# A nanobody against a 2Fe-2S ferredoxin, mutation by mutation

The starting design was a 112-residue nanobody, modelled against a helical face of a 2Fe-2S ferredoxin from Pseudomonadota. Every structure and verdict here came from computational prediction, and none from an experiment.

Target sequence: MTVRLRAHHLLCVLTYVGKGYSAAFIANYDGIAERLRRGEDILIVSGPDDICAPLLGEPEPHCLRESAAERDRLAARDVEQLLGRPIRVGASLSLDAATLASMRAAFSAGLTREACQGCEWAGLCTTVAINTYRDTRV

Starting nanobody: EVQLVESGGGLVQAGGSLRLSCVASGIGASVNNMAWYRQPPGNERDWVATILGGKIKYADSVKGRFTVSRDNAKNTLYLQMNSLEPEDTATYYCWDYIRAIWGQGTLVTVSS

The two are predicted to dock like this:
Amino acid sequence: MTVRLRAHHLLCVLTYVGKGYSAAFIANYDGIAERLRRGEDILIVSGPDDICAPLLGEPEPHCLRESAAERDRLAARDVEQLLGRPIRVGASLSLDAATLASMRAAFSAGLTREACQGCEWAGLCTTVAINTYRDTRV
Amino acid sequence: EVQLVESGGGLVQAGGSLRLSCVASGIGASVNNMAWYRQPPGNERDWVATILGGKIKYADSVKGRFTVSRDNAKNTLYLQMNSLEPEDTATYYCWDYIRAIWGQGTLVTVSS
């Protein structure tokens, strides 16, 4: 099985602590977090991904906004530069311990967070990073 | 396989300068995506500066006083530290983002 993630969700999973838009969203995200923790590969996709699924039934889903697409572009650029490998639609990767460590170190230093601008959750993500990623589910 | 070794630390008076080096050795070694951290005595490791390709970012506490540079031909990362203050006293480490490895550290002591 492969987890389908849009690029900016590579950053969101670093700080996921079981909070989100709704109970359904959280239940879905918890399942995805467990799959990533077990080492399932990620396929980078465009548009709504496996995390977005519970939101697609809403009148104006967050995941279809132009801002989400721009966050993807910024995240893909930053993560690709950080890891030295392609982060584009169709690329495959896994979040092993070394990759997670590098992504979290850069996130804490603010080097990969242009995609976080305007994000409702940016403050929570900052708090999680300051607390050394305590209670993260990935 | 790849190792990072810091050097250039020592005792310096406040207002002085030091230049630290971090040499990356081993097959495939590079200094493209690197950071400097420091650990003051009895404290946690603090981020100092990062270089990612052509982008450089500094912690607010060192901005304007510290400069990161590198020499790709020598696989060496540098930290030029000017206008040193006693609160700059720490063990300084380099970090490789690609390989997620630390160097062994070099001690800087700034006396008043």
């Amino acid at each position: 099985m492969t987890v389908r993630l849009r690029a900016h969700h590579l950053l969101c999973v670093l700080t996921y602590v079981g909070k989100g838009y709704s109970a359904a969203f959280i239940a879905n995200y918890d399942g995805i977090a467990e799959r990533l923790r077990r080492g399932e590969d990620i396929l980078i996709v465009s548009g709504p991904d496996d995390i977005c699924a519970p939101l697609l039934g809403e009148p104006e889903p967050h995941c279809l906004r132009e801002s989400a697409a721009e966050r993807d572009r910024l995240a893909a650029r930053d993560v690709e530069q950080l890891l030295g490998r392609p982060i584009r639609v169709g690329a495959s990767l896994s979040l092993d311990a070394a990759t997670l460590a590098s992504m979290r170190a850069a996130f804490s230093a603010g080097l990969t967070r242009e995609a976080c601008q305007g994000c409702e959750w940016a403050g929570l993500c900052t708090t999680v990073a300051i607390n050394t990623y305590r209670d993260t589910r990935v | 396989e790849v190792q990072l070794v810091e050097s250039g630390g020592g005792l310096v008076q406040a207002g002085g300068s030091l230049r630290l080096s971090c040499v990356a050795s081993g097959i495939g070694a590079s200094v493209n995506n690197m950071a400097w951290y420091r650990q003051p005595p009895g404290n946690e490791r603090d981020w100092v500066a990062t270089i990612l390709g052509g982008k450089i970012k500094y912690a607010d506490s060192v901005k304007g006083r510290f400069t990161v540079s590198r020499d790709n031909a020598k696989n060496t990362l540098y930290l030029q530290m000017n206008s040193l203050e006693p609160e700059d006293t720490a063990t300084y480490y380099c970090w490789d983002y690609i390989r997620a490895i630390w160097g062994q550290g070099t001690l800087v002591t700034v006396s008043s």

With each chain numbered sequentially, the site comprised the target's helical Gln81 and Leu82, a second helical stretch from Ala98 to Ala109, and the loop residues Gly110 and Leu111.

From the nanobody's CDR1, Asn33 hydrogen-bonded to the backbone of Gln81 and Leu82. In CDR2, Leu52 lay against that same pair and made a backbone hydrogen bond to Gln81, while Thr50 and Lys57 touched Leu111, and Lys57 bonded to the backbone of Ala109. Framework Trp47 covered Ala109. In CDR3, Trp95 met the target's Ala101 and Ala100 met its Ala98. Tyr97 rested on Leu82, Ser102, Ala105 and Ala106, with a backbone hydrogen bond to Ser102.

Each mutant was built on, and compared with, the current lead, initially this design. The mutations all belong to the nanobody.

## Tyr97→His

Tyr97→His ranked far worse. The tyrosine had bridged the target's Leu82 and the helix bearing Ser102, Ala105 and Ala106, and with histidine no reliable complex emerged. A smaller, more polar ring probably covered this largely apolar patch poorly.

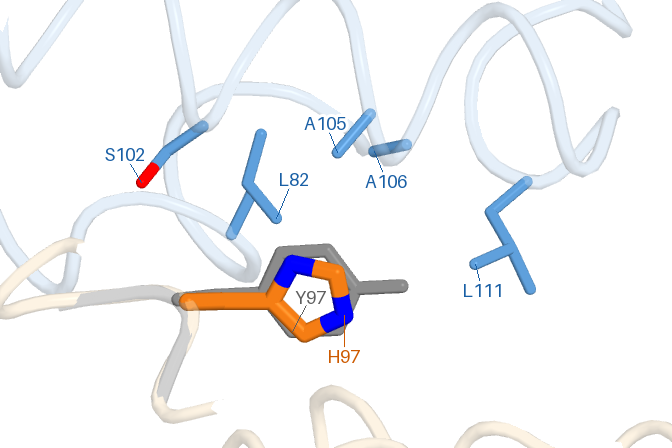
Tyr97→His overlaid on the earlier pose near Leu82, Ser102, Ala105 and Ala106, with the old side chain gray, the new one orange and target residues blue. Dashes in these pictures mark polar contacts in a single prediction; the discussion ignores those that don't recur across predictions.

## Gly53→Gln/Tyr97→Gly

With Gly53→Gln/Tyr97→Gly, computed binding fell steeply and the placement became uncertain. Gly53 in CDR2 had only grazed the target's Gln81, whereas glycine at 97 removed an entire ring from the interface. That loss was a plausible cause, but the two effects could not be separated.

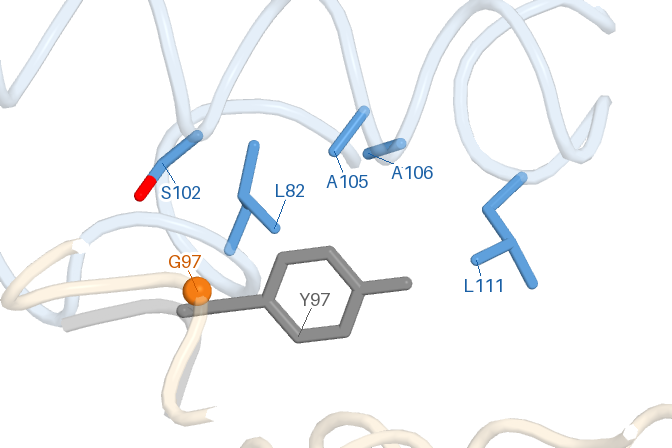
Tyr97→Gly laid onto the earlier pose, beside the target's Leu82, Ser102, Ala105 and Ala106.

## Lys57→Thr

Lys57→Thr was predicted to bind worse. Lysine had reached the target's Ala109 backbone while lying along Leu111. Threonine was probably too short to do both, though the model was too unsure of the pose to show it.

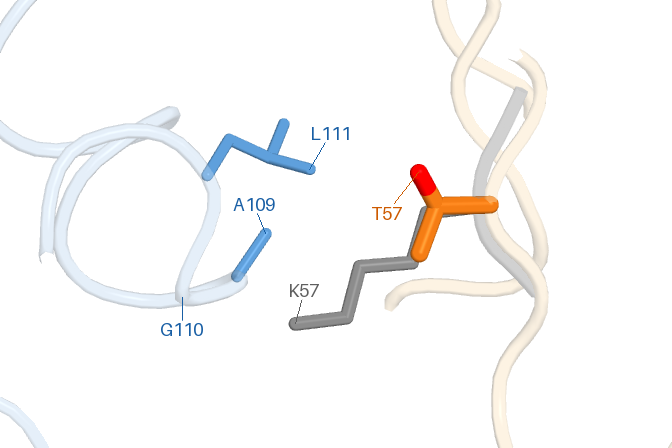
Lys57→Thr with the target's Ala109, Gly110 and Leu111.

## Gly53→Tyr

Gly53→Tyr was predicted to diminish binding greatly, and it gave no dependable docking. Glycine had made little contact with the target's Gln81, so its value may have been in leaving room or allowing a particular CDR2 turn.

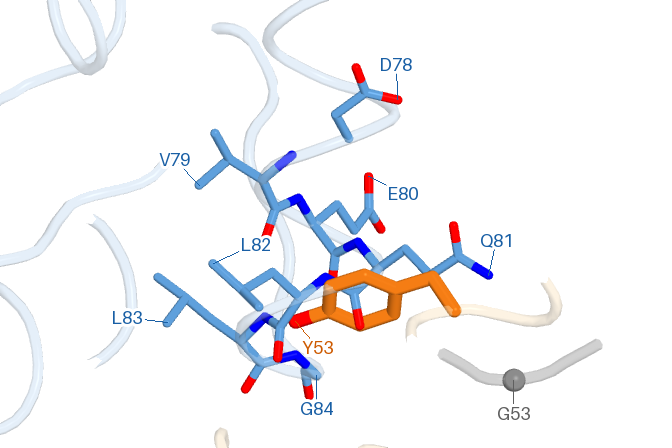
Gly53→Tyr superposed on the earlier pose, against the target's Asp78 to Gly84.

## Trp95→Phe

Trp95→Phe ranked far better and became the current lead. Tryptophan had leaned on the target's Ala101; phenylalanine sat against Ser102 instead, and Tyr97 lost its contact with Ala105. The contacts alone did not explain so large a gain, but a compact, apolar ring may have fitted the helix more comfortably than the indole.

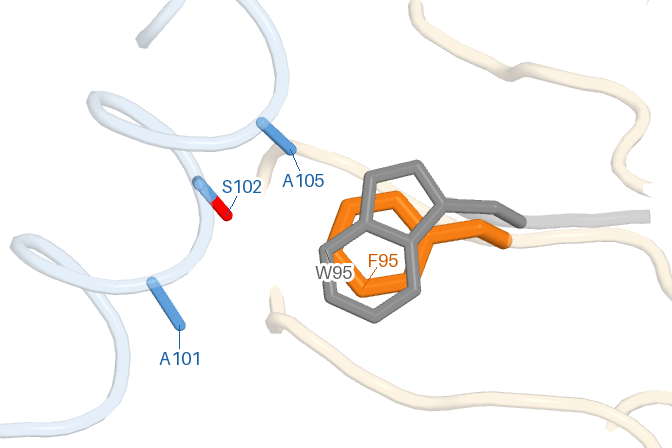
Trp95→Phe beside the target's Ala101, Ser102 and Ala105.

## Ile98→Arg/Ala100→Asp

Computed binding went down sharply for Ile98→Arg/Ala100→Asp, with no trustworthy pose. In the current lead, these CDR3 residues had touched the target's Leu83 and Ala98, respectively. Charges facing such apolar partners would be costly to desolvate, although either mutation could have been responsible.

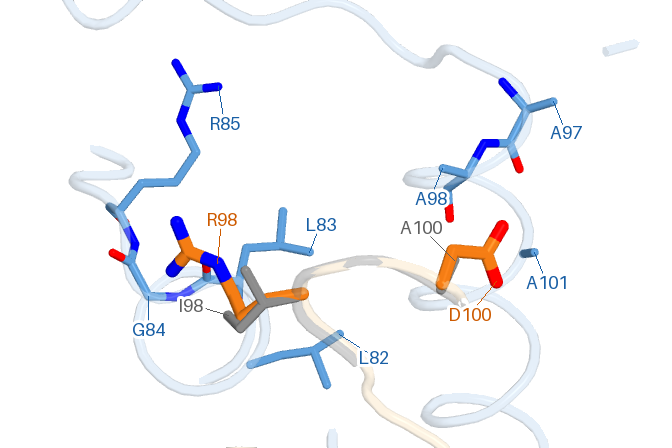
Ile98→Arg/Ala100→Asp placed on the earlier pose, near the target's Leu83 and Ala98.

## Ser30→Asn

Ser30→Asn left the ranking essentially unchanged and was not kept. Neither side chain made a persistent contact with the target, consistent with this CDR1 position lying outside the interface.

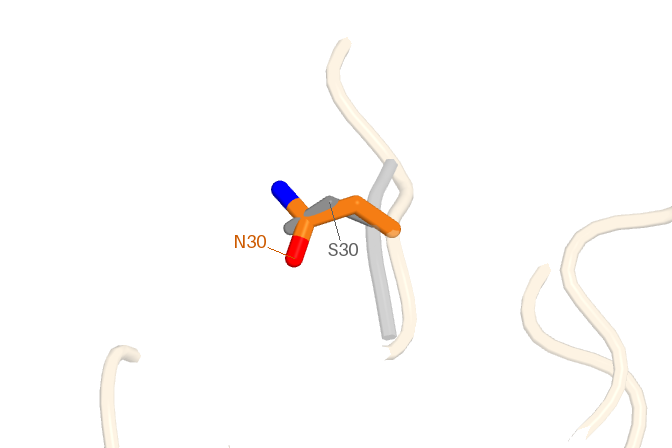
Ser30→Asn, with no target residue near enough to draw.

## Lys57→Arg

Lys57→Arg ranked worse. In the current lead, lysine bonded to the backbone of the target's Gly110 and touched Leu111. Arginine preserved both interactions and the positive charge, so the contacts offered no explanation.

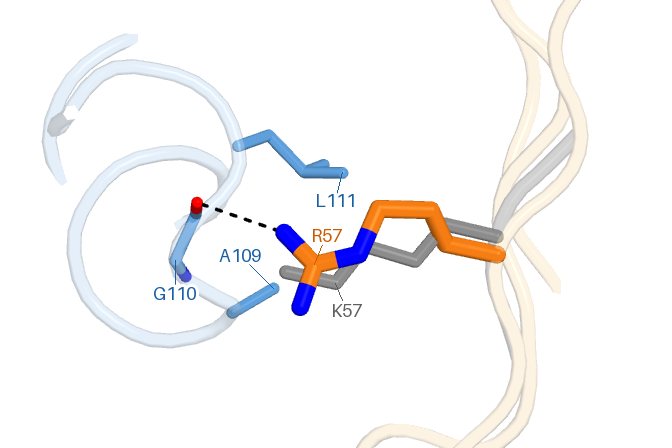
Lys57→Arg next to the target's Ala109, Gly110 and Leu111.

## Lys57→Val

Lys57→Val was predicted to diminish binding. Valine still touched the target's Leu111 but had no donor for the Gly110 backbone. Taken with threonine and arginine, this suggested that the site preferred lysine's particular combination of reach and a small charged tip.

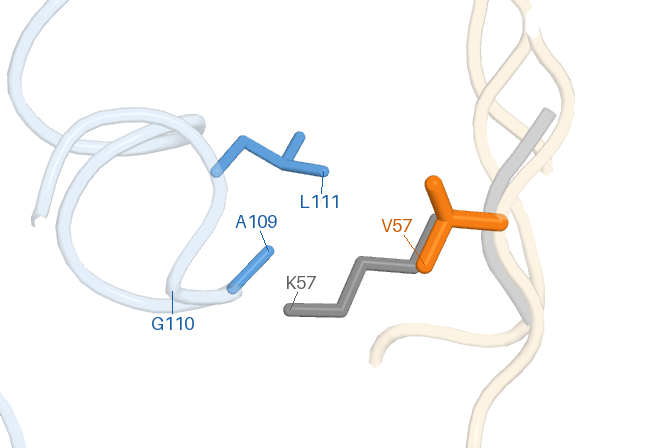
Lys57→Val facing the target's Ala109, Gly110 and Leu111.

## Asn33→Asp

Asn33→Asp was predicted to bind much worse, and its position on the target was unresolved. Asparagine had bonded to the backbone of the target's Gln81 and Leu82, near a helix end where carbonyls tend to be exposed. Aspartate has nearly the same shape but lacks the amide donor, and its negative charge would likely be repelled there.

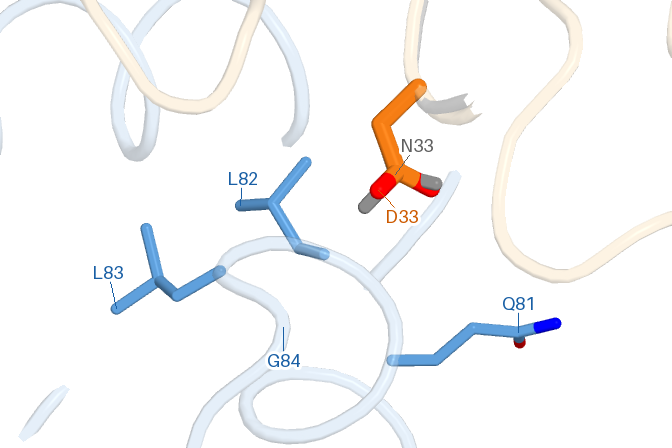
Asn33→Asp set onto the earlier pose, by the target's Gln81 to Gly84.

## Thr50→Tyr

For Thr50→Tyr, computed binding dropped heavily. The small threonine had nestled against the target's Leu111, while the mutant yielded no convincing complex. There was probably too little space for a ring.

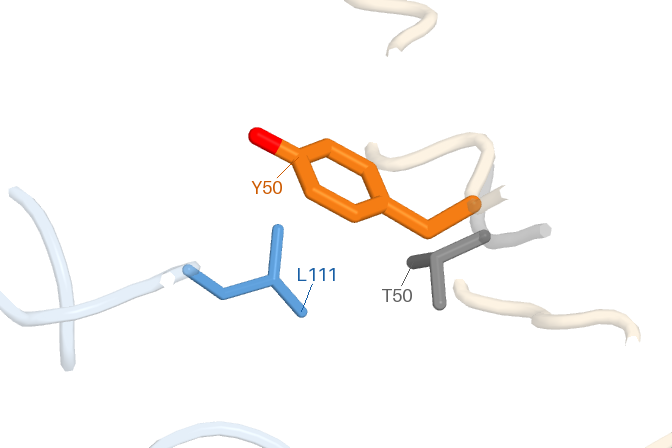
Thr50→Tyr with the target's Leu111.

## Leu52→Phe

Leu52→Phe ranked far below the current lead. Phenylalanine retained leucine's contacts with the target's Gln81 and Leu82 and added Leu111, but Lys57 lost its hydrogen bond to the Gly110 backbone. The larger side chain may have nudged CDR2 out of place against the target loop, so an extra contact need not mean a better fit.

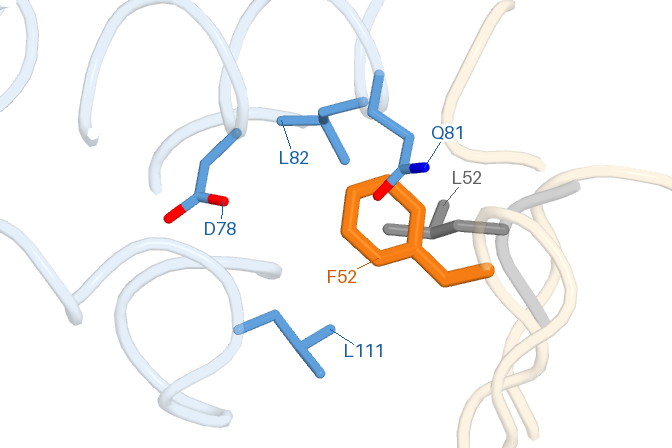
Leu52→Phe among the target's Asp78, Gln81, Leu82 and Leu111.

## Lys55→Arg/Arg99→Ser

Lys55→Arg/Arg99→Ser was predicted to boost binding and was carried forward as the current lead. Lys55 in CDR2 had merely brushed the target's Gln81. Arginine hydrogen-bonded to Gln81 and to the Leu111 backbone, and also lay against Leu111, as its long, multi-donor side chain allows. In CDR3, position 99 stayed at the fringe of Ala98, and Tyr97 regained Ala105. The new bonds pointed to Arg55, but neither mutation was tested alone.

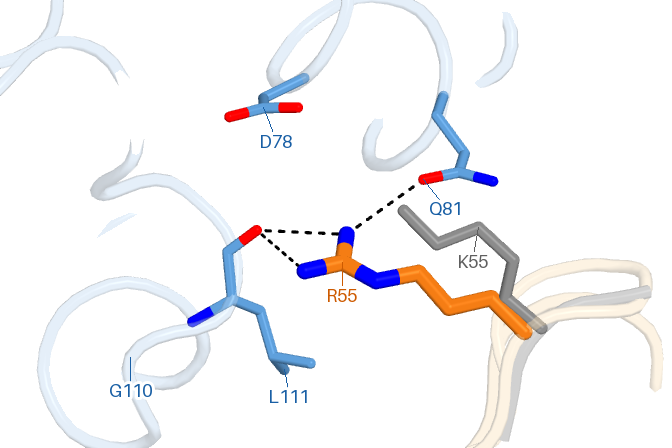
Lys55→Arg amid the target's Asp78, Gln81, Gly110 and Leu111.

## Phe95→Tyr/Tyr97→Phe

Phe95→Tyr/Tyr97→Phe ranked far worse. Tyr95 kept contact with the target's Ser102, added hydrogen bonds to it and its backbone, and reached Ala105. Phe97 kept most of the tyrosine's interactions but traded Ala105 for Leu111. In the framework, Tyr37 gained a bond to the Ala105 backbone and Trp47 met Leu111.

However, Arg55 lost both its backbone bond and its packing with Leu111, and Lys57 lost its bond to the Ala109 backbone. Moving the hydroxyl between the rings seemed to shift the nanobody at the expense of CDR2, though neither mutation could be singled out.

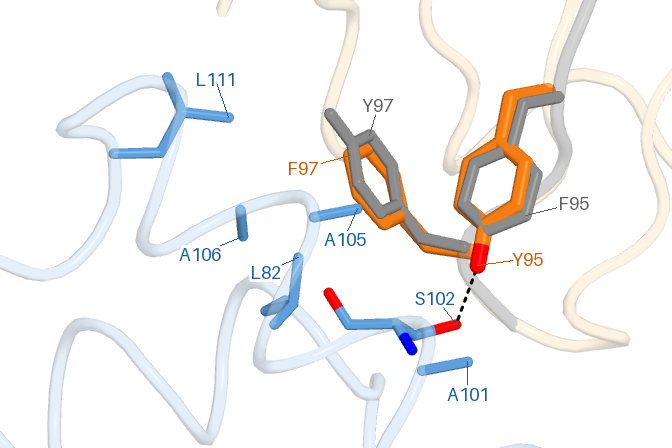
Phe95→Tyr/Tyr97→Phe with the target's Leu82, Ser102, Ala105, Ala106 and Leu111.

## Tyr97→Thr

Tyr97→Thr was predicted to bind far worse, and no firm binding mode was found. Threonine kept a hydroxyl but presumably could not span from the target's Leu82 to Ala106. As with histidine, the result suggested a need for a broad hydrophobic surface.

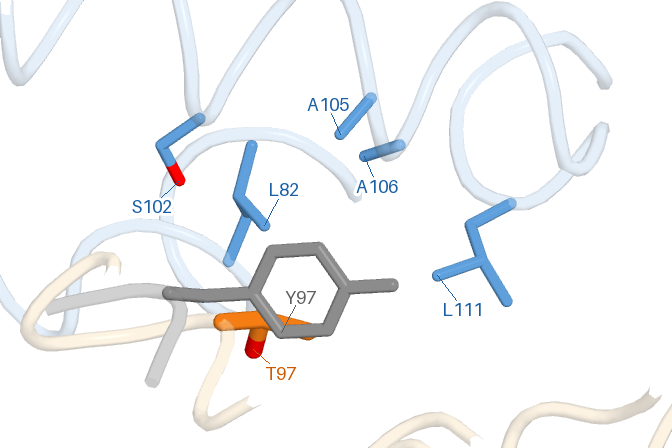
Tyr97→Thr near the target's Leu82, Ser102, Ala105 and Ala106.

## Arg55→Phe/Ile98→Val

Computed binding went down a long way with Arg55→Phe/Ile98→Val, and the pose was unreliable. Phenylalanine could not supply arginine's hydrogen bonds to the target's Gln81 and Leu111, while valine shortened the side chain facing Leu83. The former looked the more drastic change, but their shares remained unknown.

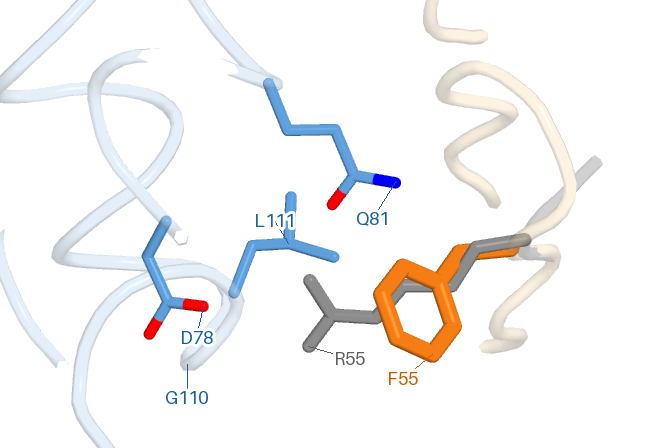
Arg55→Phe overlaid on the earlier pose, with the target's Asp78, Gln81, Gly110 and Leu111.

## Tyr97→Asn/Ile98→Tyr

Tyr97→Asn/Ile98→Tyr ranked much worse and could not be docked with confidence. Asparagine removed the ring that had covered the target's Leu82 and Ala106, and tyrosine added bulk where isoleucine had met Leu83. Given the other results at 97, the first change might have sufficed, leaving the effect of Tyr98 unclear.

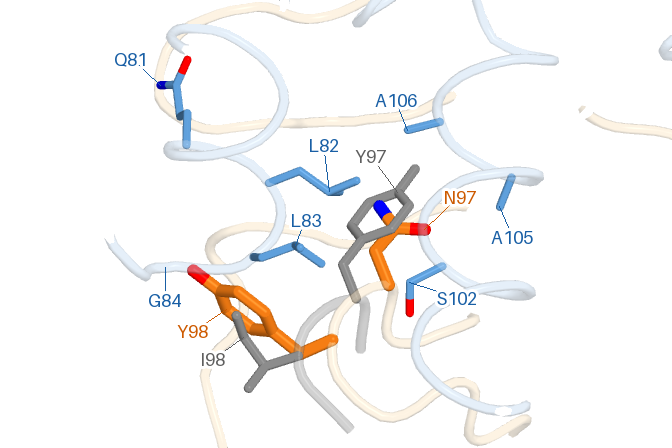
Tyr97→Asn/Ile98→Tyr beside the target's Leu82, Leu83, Ser102 and Ala106.

## The final design and what the target favors

The best design carried Lys55→Arg/Trp95→Phe/Arg99→Ser. It ranked far better than the start, and its interface was predicted with confidence.

Final nanobody: EVQLVESGGGLVQAGGSLRLSCVASGIGASVNNMAWYRQPPGNERDWVATILGGRIKYADSVKGRFTVSRDNAKNTLYLQMNSLEPEDTATYYCFDYISAIWGQGTLVTVSS

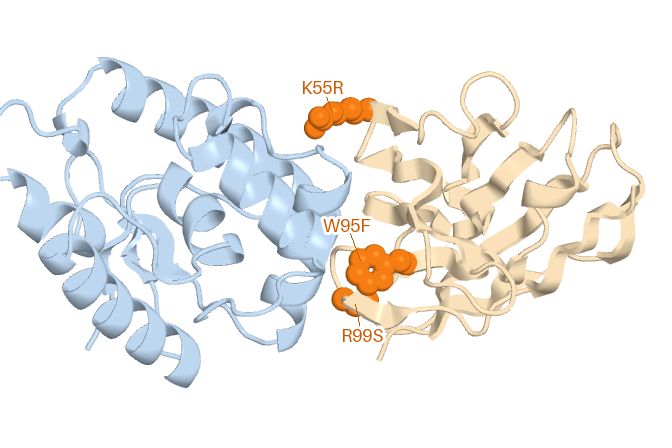
The final complex, with the target pale blue, the nanobody pale orange and the side chains changed from the start as orange spheres.

The predictions favored a closely fitted apolar core in CDR3: tyrosine at 97 spanning the target's Leu82 and the Ser102–Ala106 stretch, and phenylalanine rather than tryptophan at 95 against Ser102. Ile98 and Ala100 supplied aliphatic partners for Leu83 and Ala98, and Trp47 covered Ala109, though none of these was varied alone.

Around that core, the models favored hydrogen-bond donors directed at the target's backbone: a neutral amide at 33 for Gln81 and Leu82, lysine specifically at 57 for Ala109 and Gly110, and probably arginine at 55 linking Gln81 to Leu111.

They disfavored aromatic bulk in place of Thr50, Leu52 or Gly53, a negative charge at 33, smaller polar residues at 97, and charging 98 and 100 together. New contacts that came at the cost of CDR2's bonds to the target's Ala109–Leu111 backbone were predicted to be a poor trade.